# Mutating a minibinder against a GNAT family acetyltransferase

The target was a GNAT family acetyltransferase from Bacteroidota.

Target sequence: MDIEQINEEKKGLFKAVEDGKVAGEMTYVWAGPDKLIIDHTEVSPDFSGKGVGKKLVLEAVQYARAKRVKILPLCPFAKSVFDKNPDLQDVLF

Starting binder sequence: DDDDDDDEELERINRRWNAATRELIEKVIELILEIVEREEEGGGDADEEIREILEYVQELLERFS

The predicted pose of the binder on its target:
Amino acid sequence: MDIEQINEEKKGLFKAVEDGKVAGEMTYVWAGPDKLIIDHTEVSPDFSGKGVGKKLVLEAVQYARAKRVKILPLCPFAKSVFDKNPDLQDVLF
Amino acid sequence: DDDDDDDEELERINRRWNAATRELIEKVIELILEIVEREEEGGGDADEEIREILEYVQELLERFS
């Protein structure tokens, strides 16, 4: 499963793709140059139970680490991933 | 693996996801963006204000999601 990123000046998304099909998608908004608001996460029902949602959040964490920015998990699912995984707190706003 | 449990939680959240919840999140984003712009004008501690808003909205979304 590959995760693609489309990053624009004010917003972006991560898209999980497997076998040419979209498995899931996570959208975000930039709040200035140093804050990344995760606002929505969804997974295709055909890919349920495969950890796609968590993989999308982890990809955003990796991106935030590389860019030295903080994540604001407004999306309730993204918030739950941070709550359950304390080793991700280095990028948590 | 614990990853499977996370997908079940996402499905529960998305089943309760509706137009009102999305509108709330969009409004909160607009508010945070306005606070960030205001910091450029030298007003207040924007990070603390944003944290308070984020914590309140996260609690609200968890109670009604």
């Amino acid at each position: 499963m590959d995760i693609e990123q489309i990053n624009e000046e004010k917003k972006g998304l991560f898209k999980a793709v497997e076998d040419g099909k979209v498995a899931g998608e996570m959208t975000y908004v930039w709040a200035g140059p140093d804050k990344l608001i995760i606002d929505h996460t969804e997974v295709s029902p055909d890919f349920s139970g495969k950890g796609v949602g968590k993989k999308l959040v982890l990809e955003a964490v990796q991106y935030a680490r590389a860019k030295r920015v903080k994540i604001l998990p407004l999306c309730p699912f993204a918030k739950s991933v941070f709550d359950k995984n304390p080793d991700l707190q280095d990028v948590l706003f | 693996d614990d990853d499977d449990d996370d997908d079940e939680e996402l499905e529960r959240i998305n089943r309760r996801w509706n137009a009102a919840t999305r509108e709330l999140i969009e409004k909160v984003i607009e508010l945070i963006l306005e606070i960030v712009e205001r910091e450029e004008e030298g007003g207040g501690d924007a990070d603390e204000e944003i944290r308070e808003i984020l914590e309140y909205v996260q609690e609200l979304l968890e109670r009604f999601s």

All structures and effects on binding described here are a prediction model's best guesses, and none was measured.

## L10N

The first variant put asparagine in place of L10, which sat in the binder's first helix against target T41, E42, V43 and F77. The mutation was predicted to be neutral, and the starting design was retained. N10 made no steady contact with the target, so the contacts did not explain why losing the leucine was tolerated.

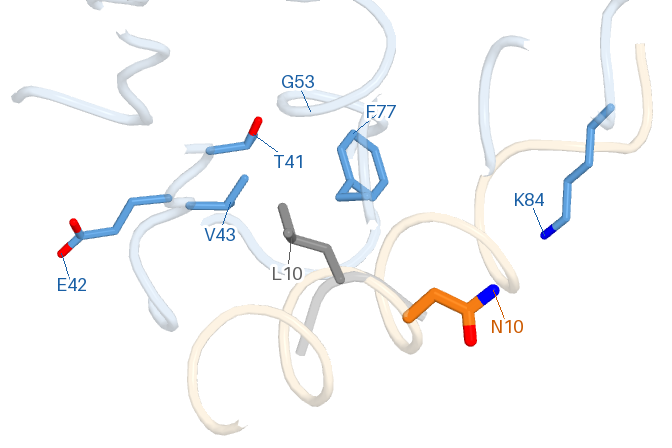
L10N, with the old side chain in gray, the new one in orange, and target residues including T41, E42, V43 and F77 in blue. The close-ups each come from a single predicted structure, whose polar contacts are dashed; the text follows the consensus of the predictions, so the two can differ.

## E9R and W17M

Binder E9, in the first helix, formed a hydrogen bond with target S80 and a salt bridge with K84. Binder W17, in the following loop, rested on target P76. Mutating both was predicted to be beneficial, and this became the best design so far.

R9 kept the hydrogen bond and also lay against S80, although its positive charge was now near K84. M17 had no steady contact, and binder L10 lost touch with target E42. Arginine's long side chain may have fitted this surface well enough to offset the repulsion, but neither mutation could be credited alone.

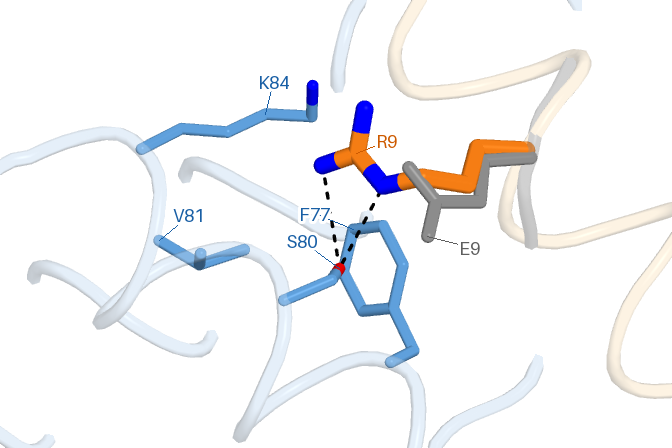
E9R beside target F77, S80, V81 and K84.

## D3N and I29T

Binder D3, in the N-terminal loop, touched target K50 and G51, while I29 in the second helix reached target V29, I37, D39 and L74. The pair of mutations was predicted to be tolerated but was not carried forward. N3 kept both neighbors, whereas the smaller, more polar T29 reached only target V29. That lost contact had surprisingly little apparent cost.

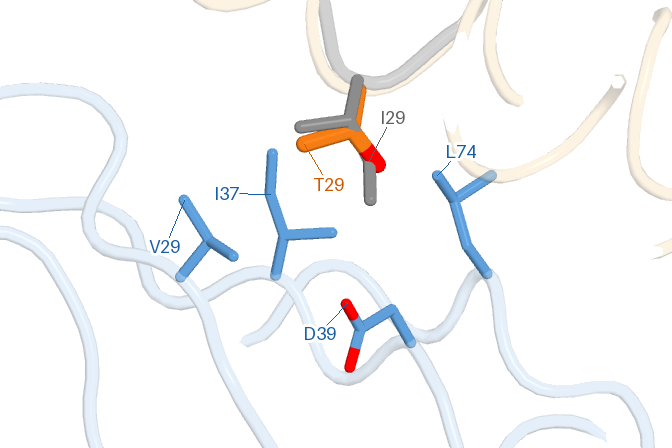
I29T with target V29, I37, D39 and L74.

## L54I and E62T

In the binder's third helix, L54 lay against target L72, and E62 formed a salt bridge with target K79 while sitting near the like-charged D83. This variant was expected to be a weaker binder than the best design so far and was set aside.

I54 touched both L72 and L74 of the target, but T62 had no steady partner. Binder L33 and V57 lost target V29 and L74, respectively, while binder M17 gained P76 and R51 bonded to the target's F93 backbone. The missing salt bridge may have mattered, as may placing two beta-branched residues in a helix.

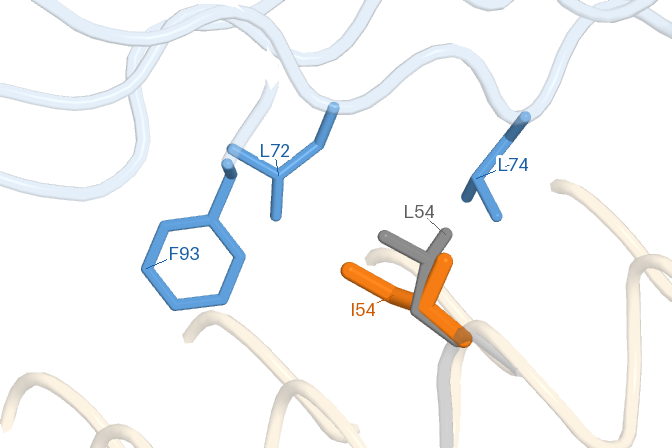
L54I near target L72, L74 and F93.

## D4F and L61K

Binder D4, in the N-terminal loop, only grazed target G49, and L61 in the third helix covered target P76. Together the mutations were predicted to be severely damaging, and both were dropped.

Neither new residue held a steady contact. Despite a few gains elsewhere, binder I29 lost target V29 and binder V57 lost target L74. A charged lysine is a poor partner for a nonpolar proline ring, which offers one explanation, though D4F could have contributed.

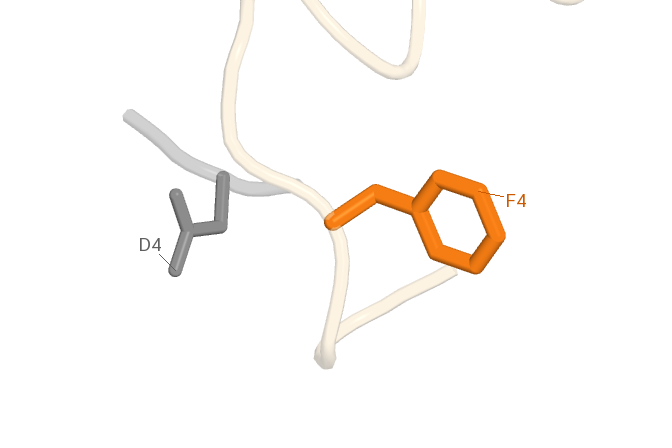
D4F, with the old binder overlaid on the new pose and no target residue near enough to draw.

## I25V and R51D

Binder I25, in the second helix, touched target L74, and R51 in the third lay against target F93. This combination was predicted to be deleterious and was not kept.

V25 still reached L74 and added target D39, but D51 only brushed F93. Aspartate lacks arginine's long reach, and its negative charge may be unwelcome beside the last residue of the target chain. The effect of V25 was not separated out.

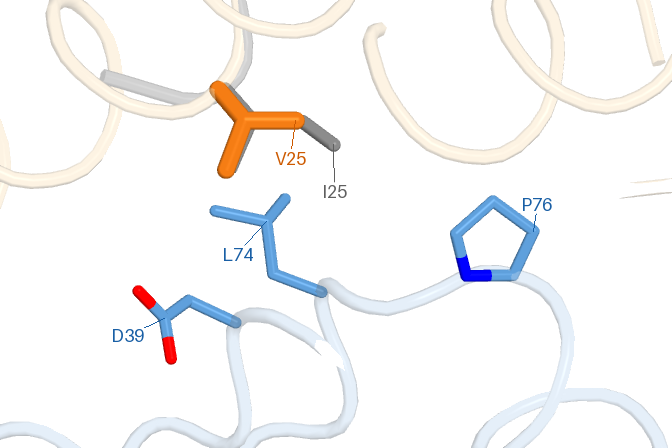
I25V with target D39, L74 and P76.

## I50W and L61Y

Two aromatic residues entered the binder's third helix, replacing I50, which touched target K35 and F93, and L61, which touched target P76. The variant was inferior by the score, leaving the best design so far unchanged.

W50 kept only F93, and nearby binder D47 lost both its salt bridge to K35 and its contact with F93. Y61 left P76 to meet target K79 and hydrogen-bond to the P73 backbone, while binder M17 and F64 took up P76. The larger rings may have disturbed a fit that suited aliphatic side chains.

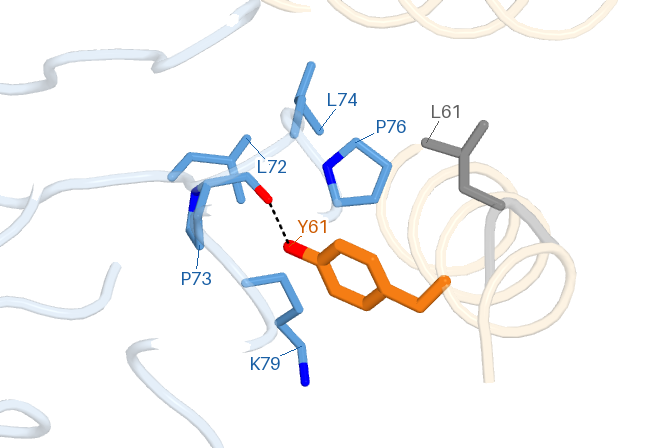
L61Y among target L72, P73, L74, P76 and K79.

## V28T

V28, in the binder's second helix, leaned on target L74. Replacing it with threonine was predicted to be advantageous, and the variant became the best design so far.

T28 touched the same leucine, so the contacts did not account for the gain. Threonine keeps valine's branched shape while trading a methyl for a hydroxyl, which might suit a partly exposed position.

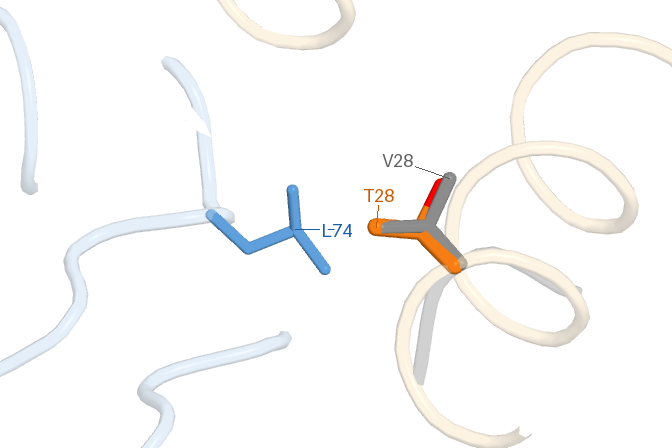
V28T next to target L74.

## R9Y and I32F

Binder R9 now lay along target S80 and K84 and hydrogen-bonded to S80, while I32 in the second helix touched target I37. With both made aromatic, the design was expected to be a weaker binder and was discarded.

Y9 stayed against S80 but lost the hydrogen bond and the K84 contact. F32 added target L72, and binder D6 gained a salt bridge with K84. The losses at position 9 may have outweighed these additions, or phenylalanine may have been too bulky.

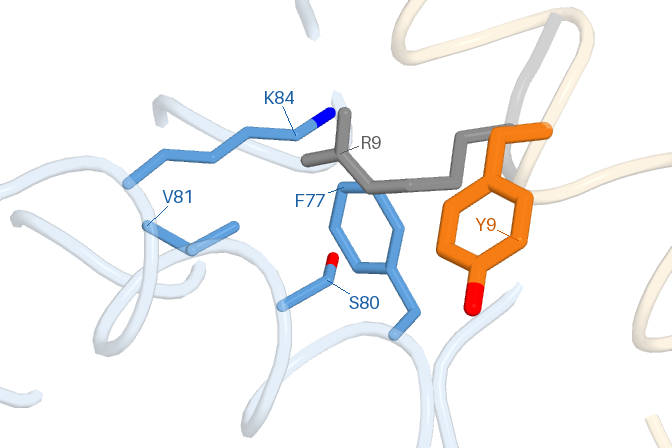
R9Y beside target F77, S80, V81 and K84.

## D5T and G44P

Neither binder D5, in the N-terminal loop, nor G44, in the loop between the second and third helices, had a steady target contact. The double mutation was predicted to be beneficial and was carried forward as the best design so far.

T5 and P44 also stayed off the target. Elsewhere, binder M17 gained target P76 and binder D3 lost target G51. Any reason was probably indirect: proline can stiffen a loop, and threonine removed one charge from a crowded run of aspartates.

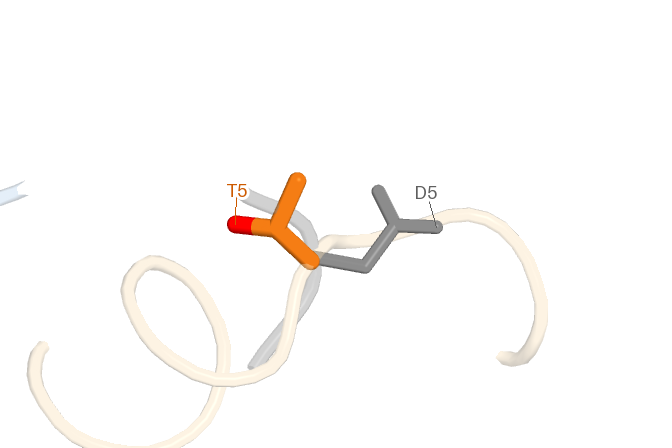
D5T, with no target residue close enough to show.

## D45G

Binder D45 sat in the loop beside P44, without a steady partner on the target. Glycine there was predicted to be neutral and was not adopted. G45 made no lasting contact either, consistent with a position that contributed little to the interface.

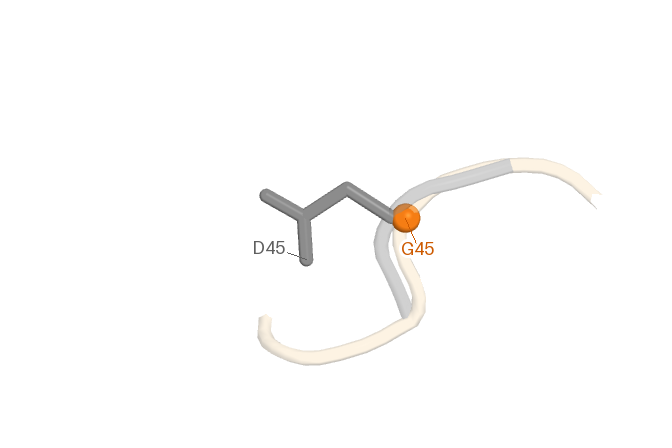
D45G, with no target residue within drawing range.

## D2P and E52R

Binder D2, near the N-terminus, lightly brushed target K84, and E52 in the third helix had no steady contact. The mutations were predicted to be tolerated, and the best design so far stood. Neither P2 nor R52 engaged the target, which probably explains why even a charge reversal made little difference.

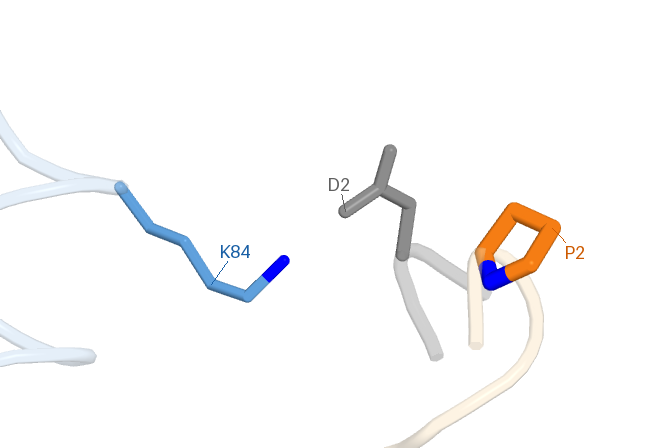
D2P near target K84.

## L10N on the updated design

Asparagine again replaced binder L10, which in this design touched target T41, V43 and F77. This time the mutation was predicted to be damaging, and leucine stayed.

N10 kept F77 and hydrogen-bonded to the backbones of T41 and V43, while binder D7 gained bonds to the target backbone at V52 and G53. Polar groups must give up water to form such bonds, so the exchange need not pay. The contacts did not explain the contrast with the earlier neutral result, but the effect evidently depended on the rest of the binder.

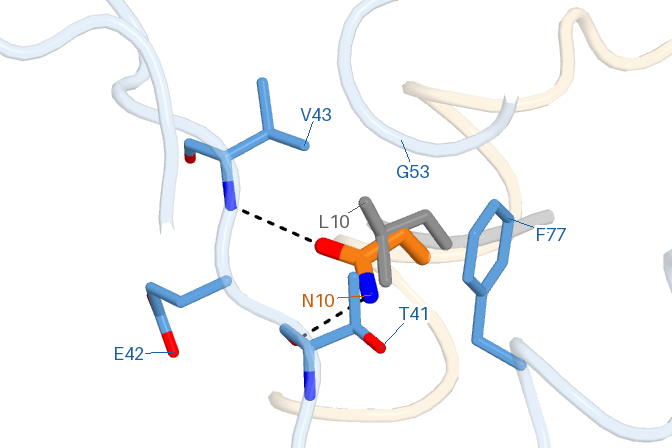
L10N with target T41, E42, V43, G53 and F77.

## E52R and V57A

This variant changed two residues in the binder's third helix: E52, which had no steady contact, and V57, which touched target L74. It was predicted to be neutral and was not retained.

R52 remained free, A57 only skimmed L74, and binder M17 lost target P76. Several other binder residues surrounded L74, perhaps making the valine dispensable.

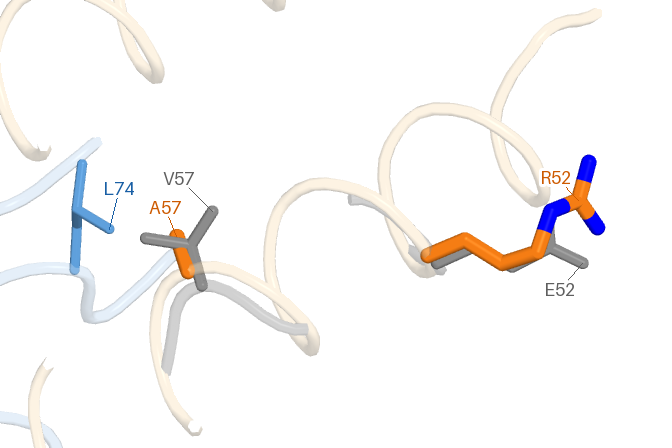
V57A and E52R, shown with target L74.

## N14Q and I25L

Binder N14, in the first helix, hydrogen-bonded to the backbone of target T41, and binder I25 rested against target L74. Both mutations were chemically conservative. The result was expected to be a much weaker binder and was rejected.

The binder adopted a different pose, in which neither Q14 nor L25 held a steady contact. Glutamine's extra methylene may have misplaced the amide, or leucine's different branching may have spoiled the fit at L74.

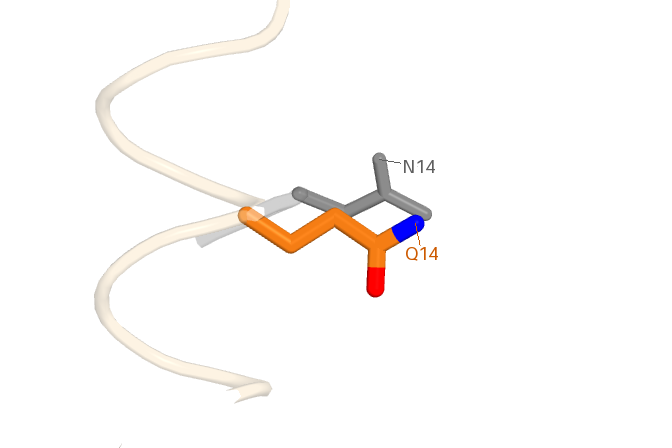
N14Q, with the old binder superimposed on the new pose and no target residue close enough to draw.

## I29Y and V57A

Binder I29 spanned target V29, I37, D39 and L74, and binder V57 also met L74. Enlarging one and shrinking the other was predicted to be tolerated, without displacing the best design so far.

Y29 kept the isoleucine's partners, while A57 made only glancing contact. Binder I25 gained target D39, but binder M17 and L33 lost target P76 and V29, respectively. The surface facing position 29 apparently had room for a ring.

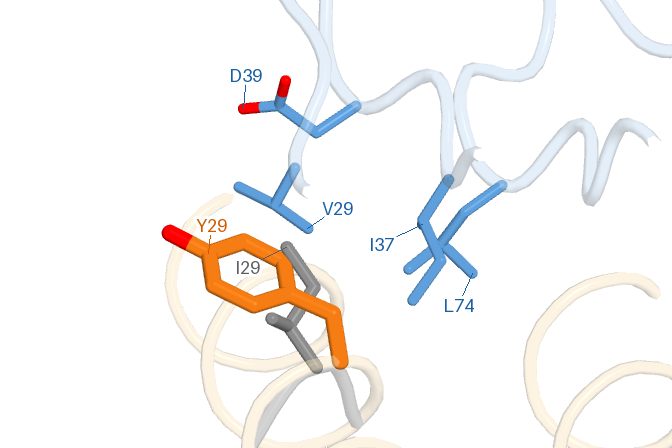
I29Y against target V29, I37, D39 and L74.

## R9S and I50R

Binder R9 contacted target S80 and K84, while binder I50 nestled against target K35 and F93. These mutations were predicted to be strongly deleterious and were not kept.

The binder could not be placed reliably, so no new contacts could be read. Serine may have been too short at position 9, and arginine at position 50 would probably have brought a positive charge up against K35.

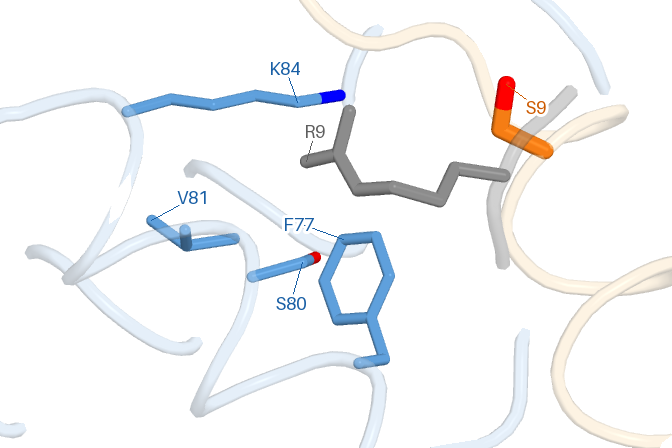
R9S with target F77, S80, V81 and K84.

## R9Q

Here binder R9 was mutated alone, replacing the side chain that hydrogen-bonded to target S80 and lay along S80 and K84. The variant was inferior by the score, so arginine remained.

Q9 formed a hydrogen bond with K84 but lost S80, and binder D6 lost target K54. Removing the like-charge pairing was therefore not enough to help, which suggests that arginine's reach and its hold on S80 mattered more.

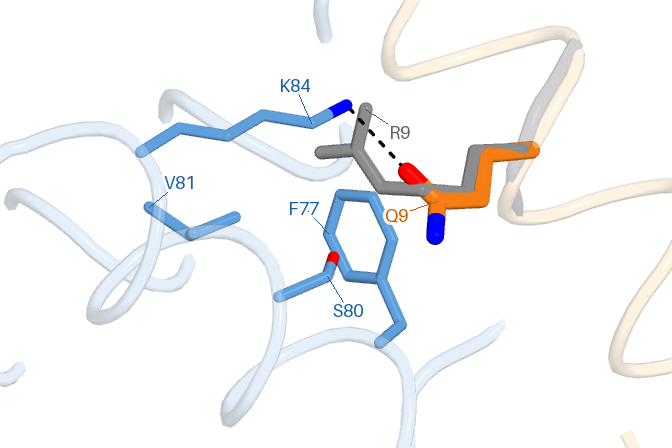
R9Q beside target F77, S80, V81 and K84.

## The final design: D5T, E9R, W17M, V28T and G44P

The best design overall arose when D5T and G44P joined E9R, W17M and V28T. It was far superior to the starting design by the score, and its interface was predicted with confidence.

Final binder sequence: DDDDTDDERLERINRRMNAATRELIEKTIELILEIVEREEEGGPDADEEIREILEYVQELLERFS

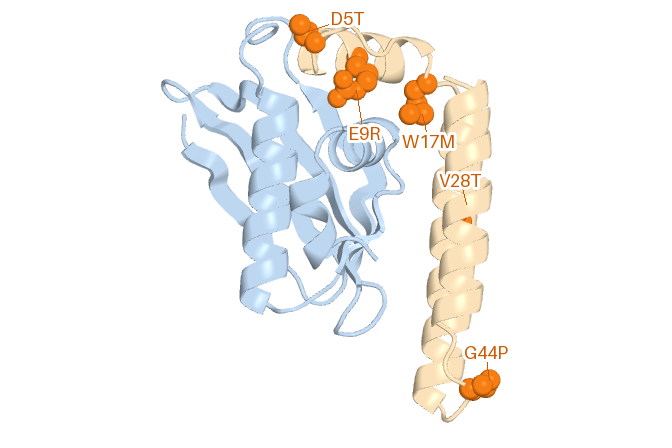
The whole final complex, with the target in pale blue, the binder in pale orange, and side chains that differ from the start as orange spheres.

## What this target wants from a binder

The predictions favored a largely nonpolar core around target L74, P76 and F77. Binder I25, T28, I29, L54 and V57 surrounded L74, binder I13, M17 and L61 covered P76, and binder L10 and I13 met F77. Binder I29, I32, L33 and V36 extended this surface over target V29, A31 and I37, while binder I50 lay against K35 and F93. Aliphatic side chains suited most of these sites, although threonine was preferred to valine at 28, and variants with tyrosine at 29 or alanine at 57 were tolerated.

Polar contacts bordered that core. Binder D7 bonded to the target backbone at G49 to G51, N14 to that of T41, Q58 to that of P73 and R51 to that of F93, while binder D47 paired with target K35. At position 9, the predictions favored arginine over glutamine despite the nearby target K84. Away from the interface, they favored T5 and P44 as a pair.

The predictions argued against asparagine at 10 in the improved design. They also disfavored variants with charged or aromatic residues at 50 or 61, aspartate at 51, or the pairs L54I with E62T, R9Y with I32F, and N14Q with I25L. Those warnings all came from double mutations, so the share of each residue remains uncertain.